# Editing a nanobody against a four-helix bundle

The surface this nanobody covers spans two helices and the N-terminal stretch of a four-helix bundle protein from the Microgenomates group. Charged side chains surround a hydrophobic patch between the helices.

Target: MAQVKFDIYPRIFDVVVFTIRLTQRISKTEANKVIIAQLLRSVTSMGANAEEADGVSSKKDFIHCFTIVRKEGKESSFWVKLLGELNPALKIDCEKIIKELYEIVAIVSKIISRSREH

Starting nanobody: QVQLQESGGGLVQAGGSLRLSCAGSGRTDSIYRVAWFRQAPGKEREFVSSINLNLDYPVYRDSVKGRFTIARDNAANAVYLQMNSLKPEDTAVYYCAARPTSSGSAYWGQGTQVTVSS

Structures and outcomes alike are computed, with nothing measured in a lab. Numbering runs sequentially along each chain, without an antibody scheme. Each trial edits the parent, the best nanobody so far, in its binding loops (CDRs).

## Trial 1: histidine in place of Tyr32, valine in place of Thr101

Problem: Is the His32/Val101 variant predicted to outperform the parent?

Solution: No, it falls far short. In CDR1, Tyr32 hydrogen-bonds to target Asp7 and rests against target Arg11. In CDR3, Thr101 makes a backbone hydrogen bond with Arg11 and touches target Glu103. The variant has no reliable pose, and neither edit can be singled out.

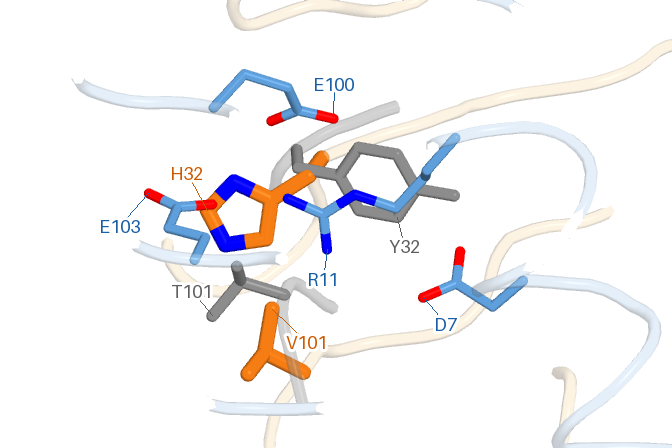
His32 and Val101 near target Asp7, Arg11 and Glu103, with old side chains gray, new ones orange and target residues blue. The close-ups each come from a single predicted structure, whose polar contacts are dashed; a bond that most other predictions lack is treated as absent in the text.

## Trial 2: isoleucine in place of Leu55, valine in place of Pro100

Problem: Should the Ile55/Val100 variant be considered a downgrade?

Solution: Yes, a predicted downgrade. CDR2's Leu55 nestles among target Val15, Phe18, Lys96, Ile97 and Glu100, while CDR3's Pro100 has no lasting contact. Isoleucine branches closer to the backbone and may fit poorly, but with paired edits and an uncertain pose, that is conjecture.

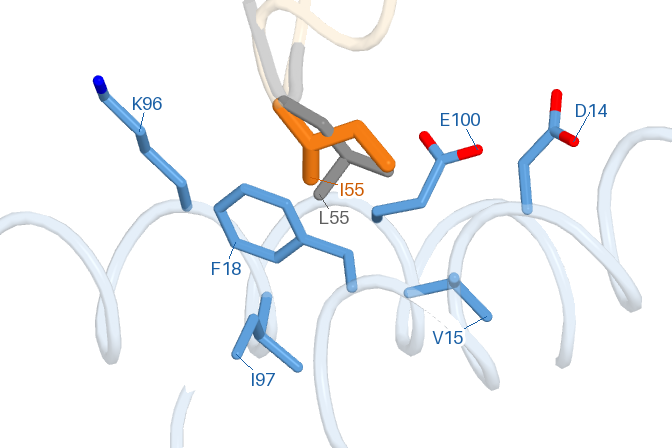
Isoleucine in place of Leu55, near target Val15, Phe18 and Ile97.

## Trial 3: methionine in place of Arg33, proline in place of Tyr57

Problem: Do Met33 and Pro57 bring stronger predicted binding?

Solution: No, it weakens sharply. CDR1's Arg33 only grazes target Pro10, but CDR2's Tyr57 lies against target Phe18 and hydrogen-bonds to target Arg21. Proline lacks the aromatic ring and hydroxyl, though either edit could be responsible. No dependable pose emerges.

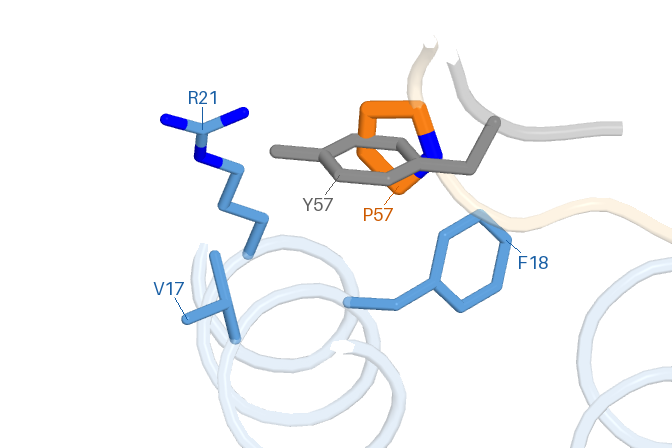
Proline in place of Tyr57, laid onto the parent's pose near target Val17, Phe18 and Arg21.

## Trial 4: asparagine in place of Leu55

Problem: Does the Asn55 variant beat the parent?

Solution: No, it is predicted to do much worse, and its placement is uncertain. A polar amide probably makes a poor substitute for leucine against target Val15, Phe18 and Ile97.

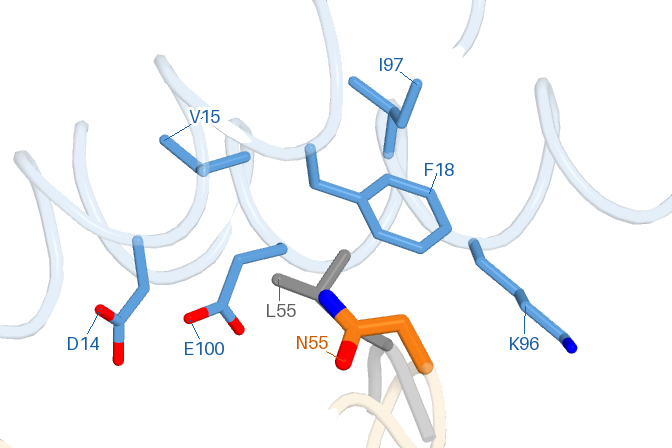
Asparagine in place of Leu55, laid onto the parent's pose near target Val15, Phe18 and Ile97.

## Trial 5: asparagine in place of Arg99, threonine in place of Ser102

Problem: Is the Asn99/Thr102 variant a step down?

Solution: No, a predicted upgrade, and it becomes the parent. In CDR3, Arg99 gives up its salt bridge with target Asp7, and Asn99 merely brushes target Val4. Neither Ser102 nor Thr102 holds a contact, so the contacts leave this gain unexplained.

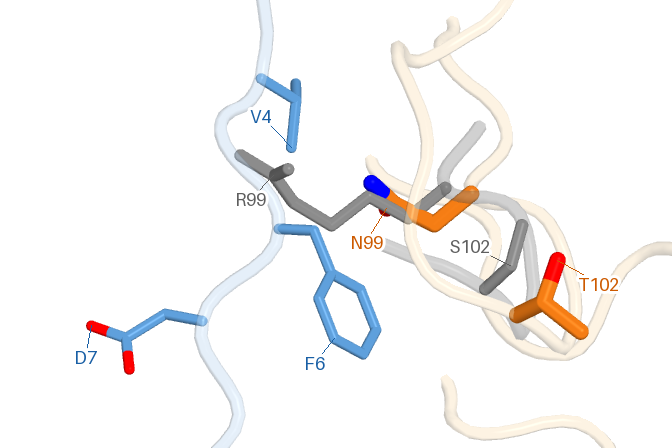
Asn99 and Thr102, shown with target Val4, Phe6 and Asp7.

## Trial 6: aspartate in place of Leu55

Problem: Does Asp55 strengthen predicted binding?

Solution: No, binding weakens greatly, with no trustworthy pose. Burying a carboxylate in leucine's hydrophobic site is likely costly, especially beside the target's negative Glu100.

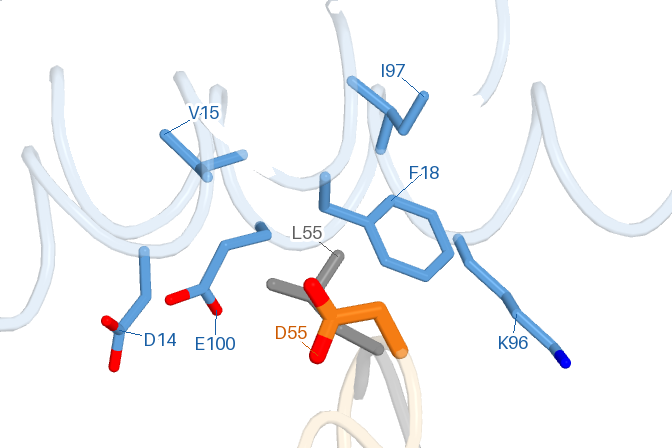
Aspartate in place of Leu55, laid onto the parent's pose near target Phe18, Ile97 and Glu100.

## Trial 7: serine in place of Thr101

Problem: Is the Ser101 variant expected to outperform the parent?

Solution: Yes, and the edit carries forward. In this parent, Thr101 leans on target Glu103, whereas Ser101 makes a backbone hydrogen bond with target Arg11. Dropping a methyl group may let CDR3 settle more comfortably.

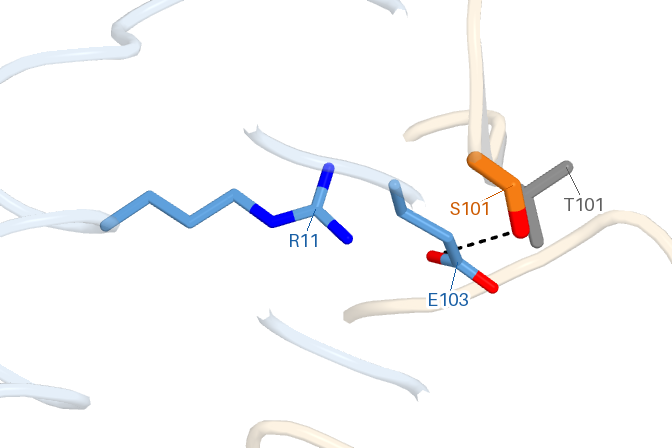
Serine in place of Thr101, near target Arg11 and Glu103.

## Trial 8: phenylalanine in place of Leu55

Problem: Should the Phe55 variant count as a downgrade?

Solution: Yes, a large predicted one, without a reliable pose. Phenylalanine is hydrophobic too, so leucine's site between the target helices apparently selects for shape as well.

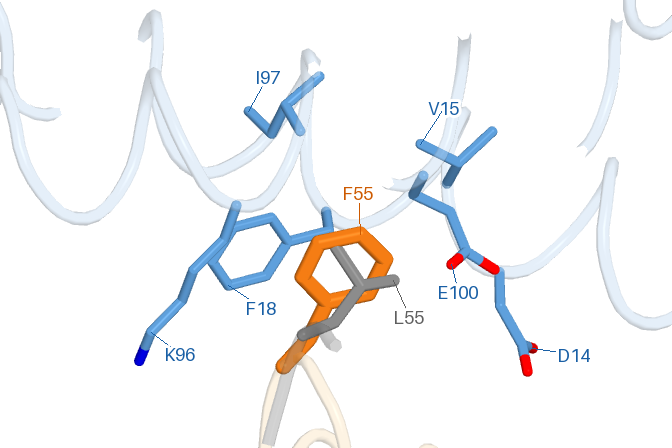
Phenylalanine in place of Leu55, near target Val15, Phe18 and Ile97.

## Trial 9: arginine in place of Tyr32, valine in place of Pro100

Problem: Do Arg32 and Val100 bring stronger predicted binding?

Solution: Yes, and both join the parent. Arg32 keeps tyrosine's packing on target Arg11 and adds a salt bridge to target Glu103, which may offset having like charges so close. Where Pro100 skimmed Arg11, Val100 makes a backbone hydrogen bond with it, while Ser101 loses its own.

The pose also shifts: binder Arg33 meets target Pro10 and forms a salt bridge with target Asp14, to which binder Asn52 now hydrogen-bonds. Neither edit can claim the credit alone.

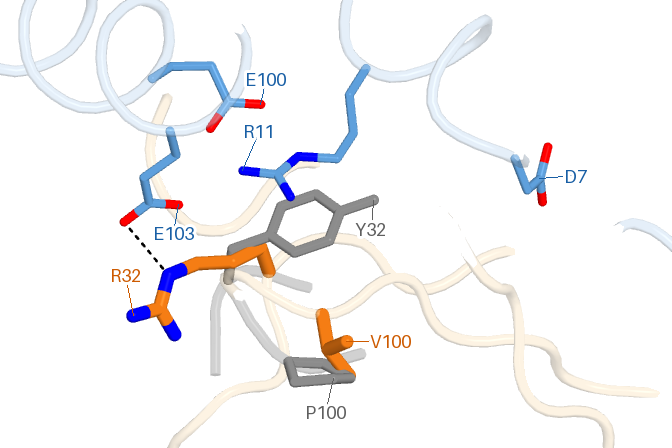
Arg32 and Val100, shown with target Asp7, Arg11, Glu100 and Glu103.

## Trial 10: glycine in place of Asp56, lysine in place of Gly104

Problem: Does the Gly56/Lys104 variant outperform the parent?

Solution: No, it is predicted to trail badly. In CDR2, Gly56 loses aspartate's faint contact with target Lys96. In CDR3, Lys104 keeps glycine's backbone bond with target Asp7 and touches target Phe6, but approaches target Arg114. Charge repulsion may contribute.

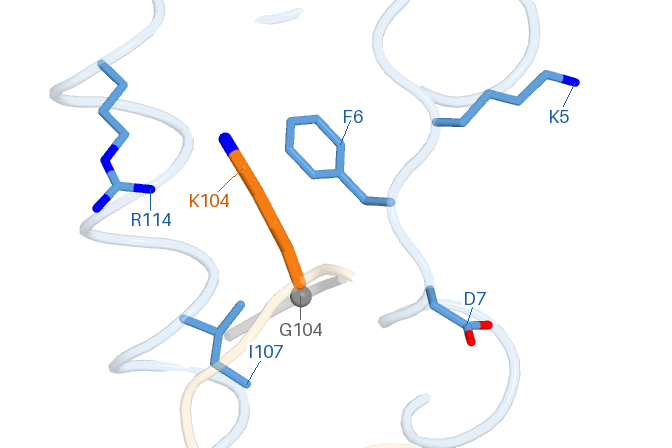
Lysine in place of Gly104, near target Phe6, Asp7 and Arg114.

## Trial 11: phenylalanine in place of Leu55, lysine in place of Gly104

Problem: Is the Phe55/Lys104 variant a step down?

Solution: Yes, a steep predicted drop. Phe55 touches the same target residues as leucine. Lys104 trades the backbone bond with target Asp7 for packing on target Lys110, again near Arg114. Binder Ser101 and Thr102 gain contacts, but binder Arg33 loses its bridge to target Asp14, and Asn52 its bond to target Glu100. Both edits may hurt.

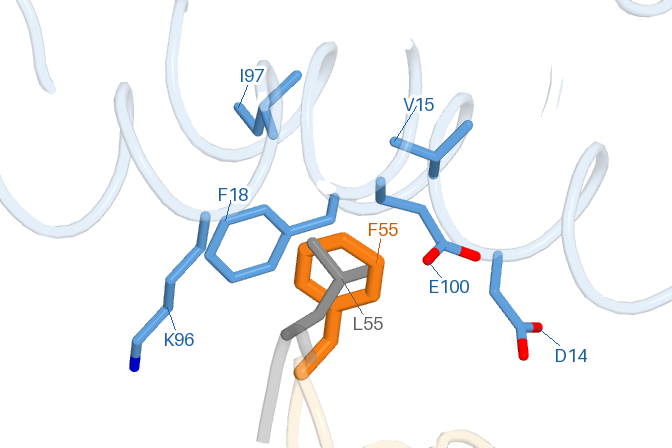
Phenylalanine in place of Leu55, among target Val15, Phe18, Lys96 and Ile97.

## Trial 12: isoleucine in place of Pro58, aspartate in place of Ser103

Problem: Do Ile58 and Asp103 strengthen predicted binding?

Solution: Yes, giving a new parent. CDR2's position 58 has no persistent contact either way, and CDR3's Asp103 just grazes target Ile107, as serine did. Binder Asp56 gains a salt bridge with target Lys96, suggesting an indirect benefit.

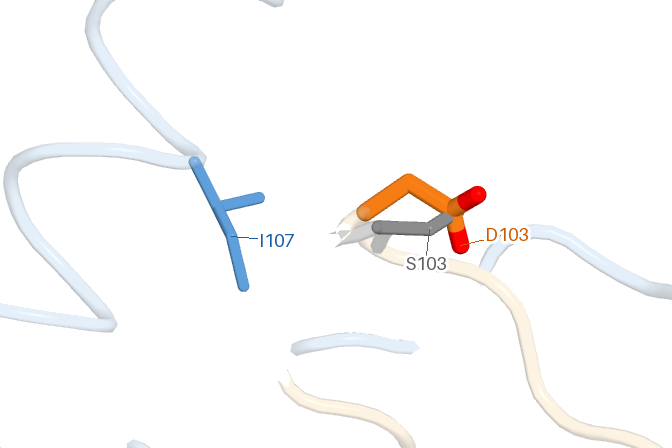
Aspartate in place of Ser103, beside target Ile107.

## Trial 13: arginine in place of Asn54, glutamine in place of Thr102

Problem: Is the Arg54/Gln102 variant predicted to beat the parent?

Solution: No, it underperforms. CDR2's Asn54 packs against target Lys99 and hydrogen-bonds to target Glu100 and Glu103. Arg54 forms salt bridges with both glutamates, yet binder Asn52 and Leu55 lose contact with Glu100, perhaps displaced by its bulk. Gln102 preserves threonine's backbone bond with target Lys110.

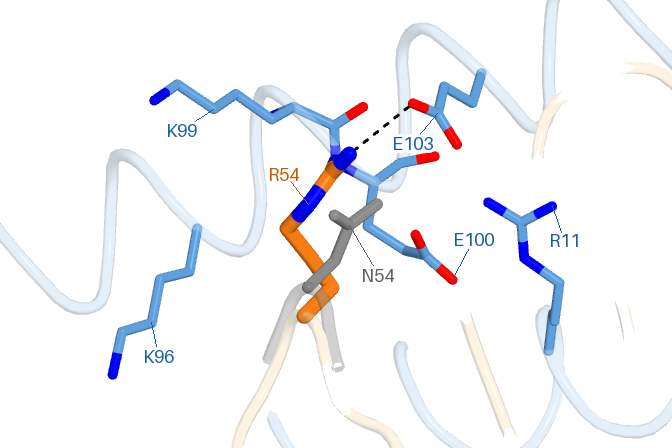
Arginine in place of Asn54, near target Lys99, Glu100 and Glu103.

## Trial 14: serine in place of Asn54

Problem: Should the Ser54 variant be considered a downgrade?

Solution: Yes, in the prediction. Serine still bonds to target Glu100 but no longer reaches target Glu103 or Lys99. Binder Asn52 again loses Glu100, and binder Arg32 nears the like-charged Lys99. Asparagine's length and amide seem to suit this network better.

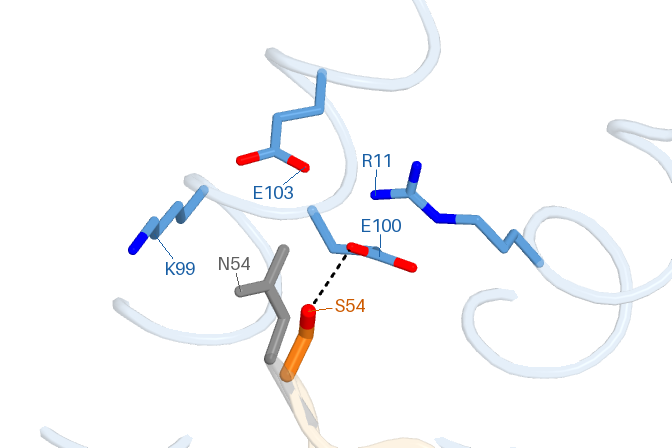
Serine in place of Asn54, near target Lys99, Glu100 and Glu103.

## Trial 15: tryptophan in place of Asn52

Problem: Does Trp52 bring stronger predicted binding?

Solution: No, much weaker. CDR2's Asn52 hydrogen-bonds to target Asp14 and Glu100. Tryptophan keeps only the Asp14 bond, while spreading over target Arg11, Val15 and Glu100. Despite new CDR3 contacts, binder Arg32 and Arg33 lose their packing on Arg11, suggesting the ring crowds them out.

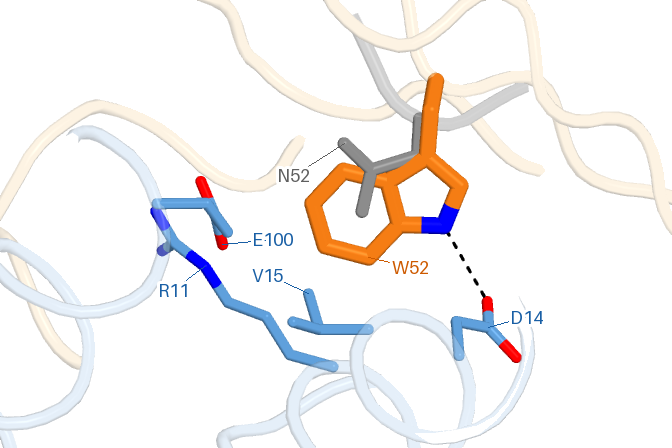
Tryptophan in place of Asn52, among target Arg11, Asp14, Val15 and Glu100.

## Trial 16: tryptophan in place of Asn99, histidine in place of Ser105

Problem: Does the Trp99/His105 variant outperform the parent?

Solution: No, predicted performance is on par, so the parent stays. In this parent, Asn99 bonds to the target's Asp7 backbone and packs against Arg11. Trp99 does likewise and adds target Pro10. Further along CDR3, His105 rests on target Lys5, which serine only brushed. The extra packing brings no evident gain.

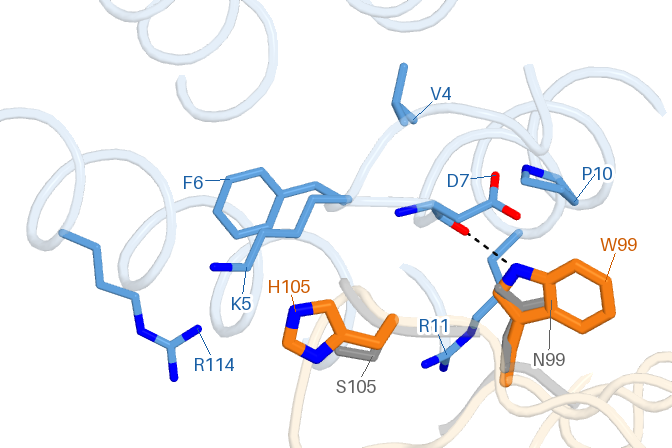
Trp99 and His105, near target Lys5, Asp7, Pro10 and Arg11.

## What this target wants

The best design comes from trial 12 and carries Arg32, Ile58, Asn99, Val100, Ser101, Thr102 and Asp103. Its modelled interface is confident, and its predicted binding is far better than the starting nanobody's.

Best design: QVQLQESGGGLVQAGGSLRLSCAGSGRTDSIRRVAWFRQAPGKEREFVSSINLNLDYIVYRDSVKGRFTIARDNAANAVYLQMNSLKPEDTAVYYCAANVSTDGSAYWGQGTQVTVSS

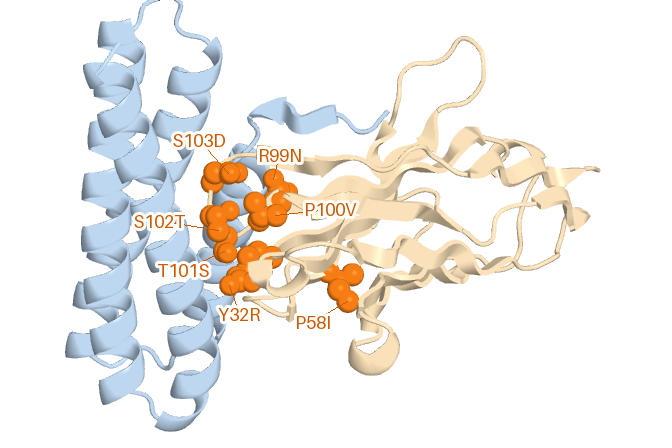
The whole complex, with the target pale blue, the binder pale orange and side chains that differ from the start as orange spheres.

The predictions favor leucine at binder position 55, in the target's Val15, Phe18 and Ile97 patch, with the ring of binder Tyr57 alongside. Every replacement tried for Leu55, whether polar, charged, aromatic or differently branched, belongs to a poorer variant.

Around that anchor, they favor compact amides at binder positions 52 and 54, bonding to target Asp14, Glu100 and Glu103. Binder Arg32, Arg33 and Asp56 supply opposite charges to target Glu103, Asp14 and Lys96, respectively.

CDR3 holds on largely through backbone hydrogen bonds. Binder Val100 and Thr102 engage target Arg11 and Lys110, while binder Gly104, Ala106 and framework Trp108 pair with target Asp7, Lys5 and Gln3. Here the predictions favor serine over threonine at 101 and keeping glycine at 104. They argue against a positive charge near target Arg114, and against bulk at binder positions 52 and 54 that adds contacts at its neighbors' expense.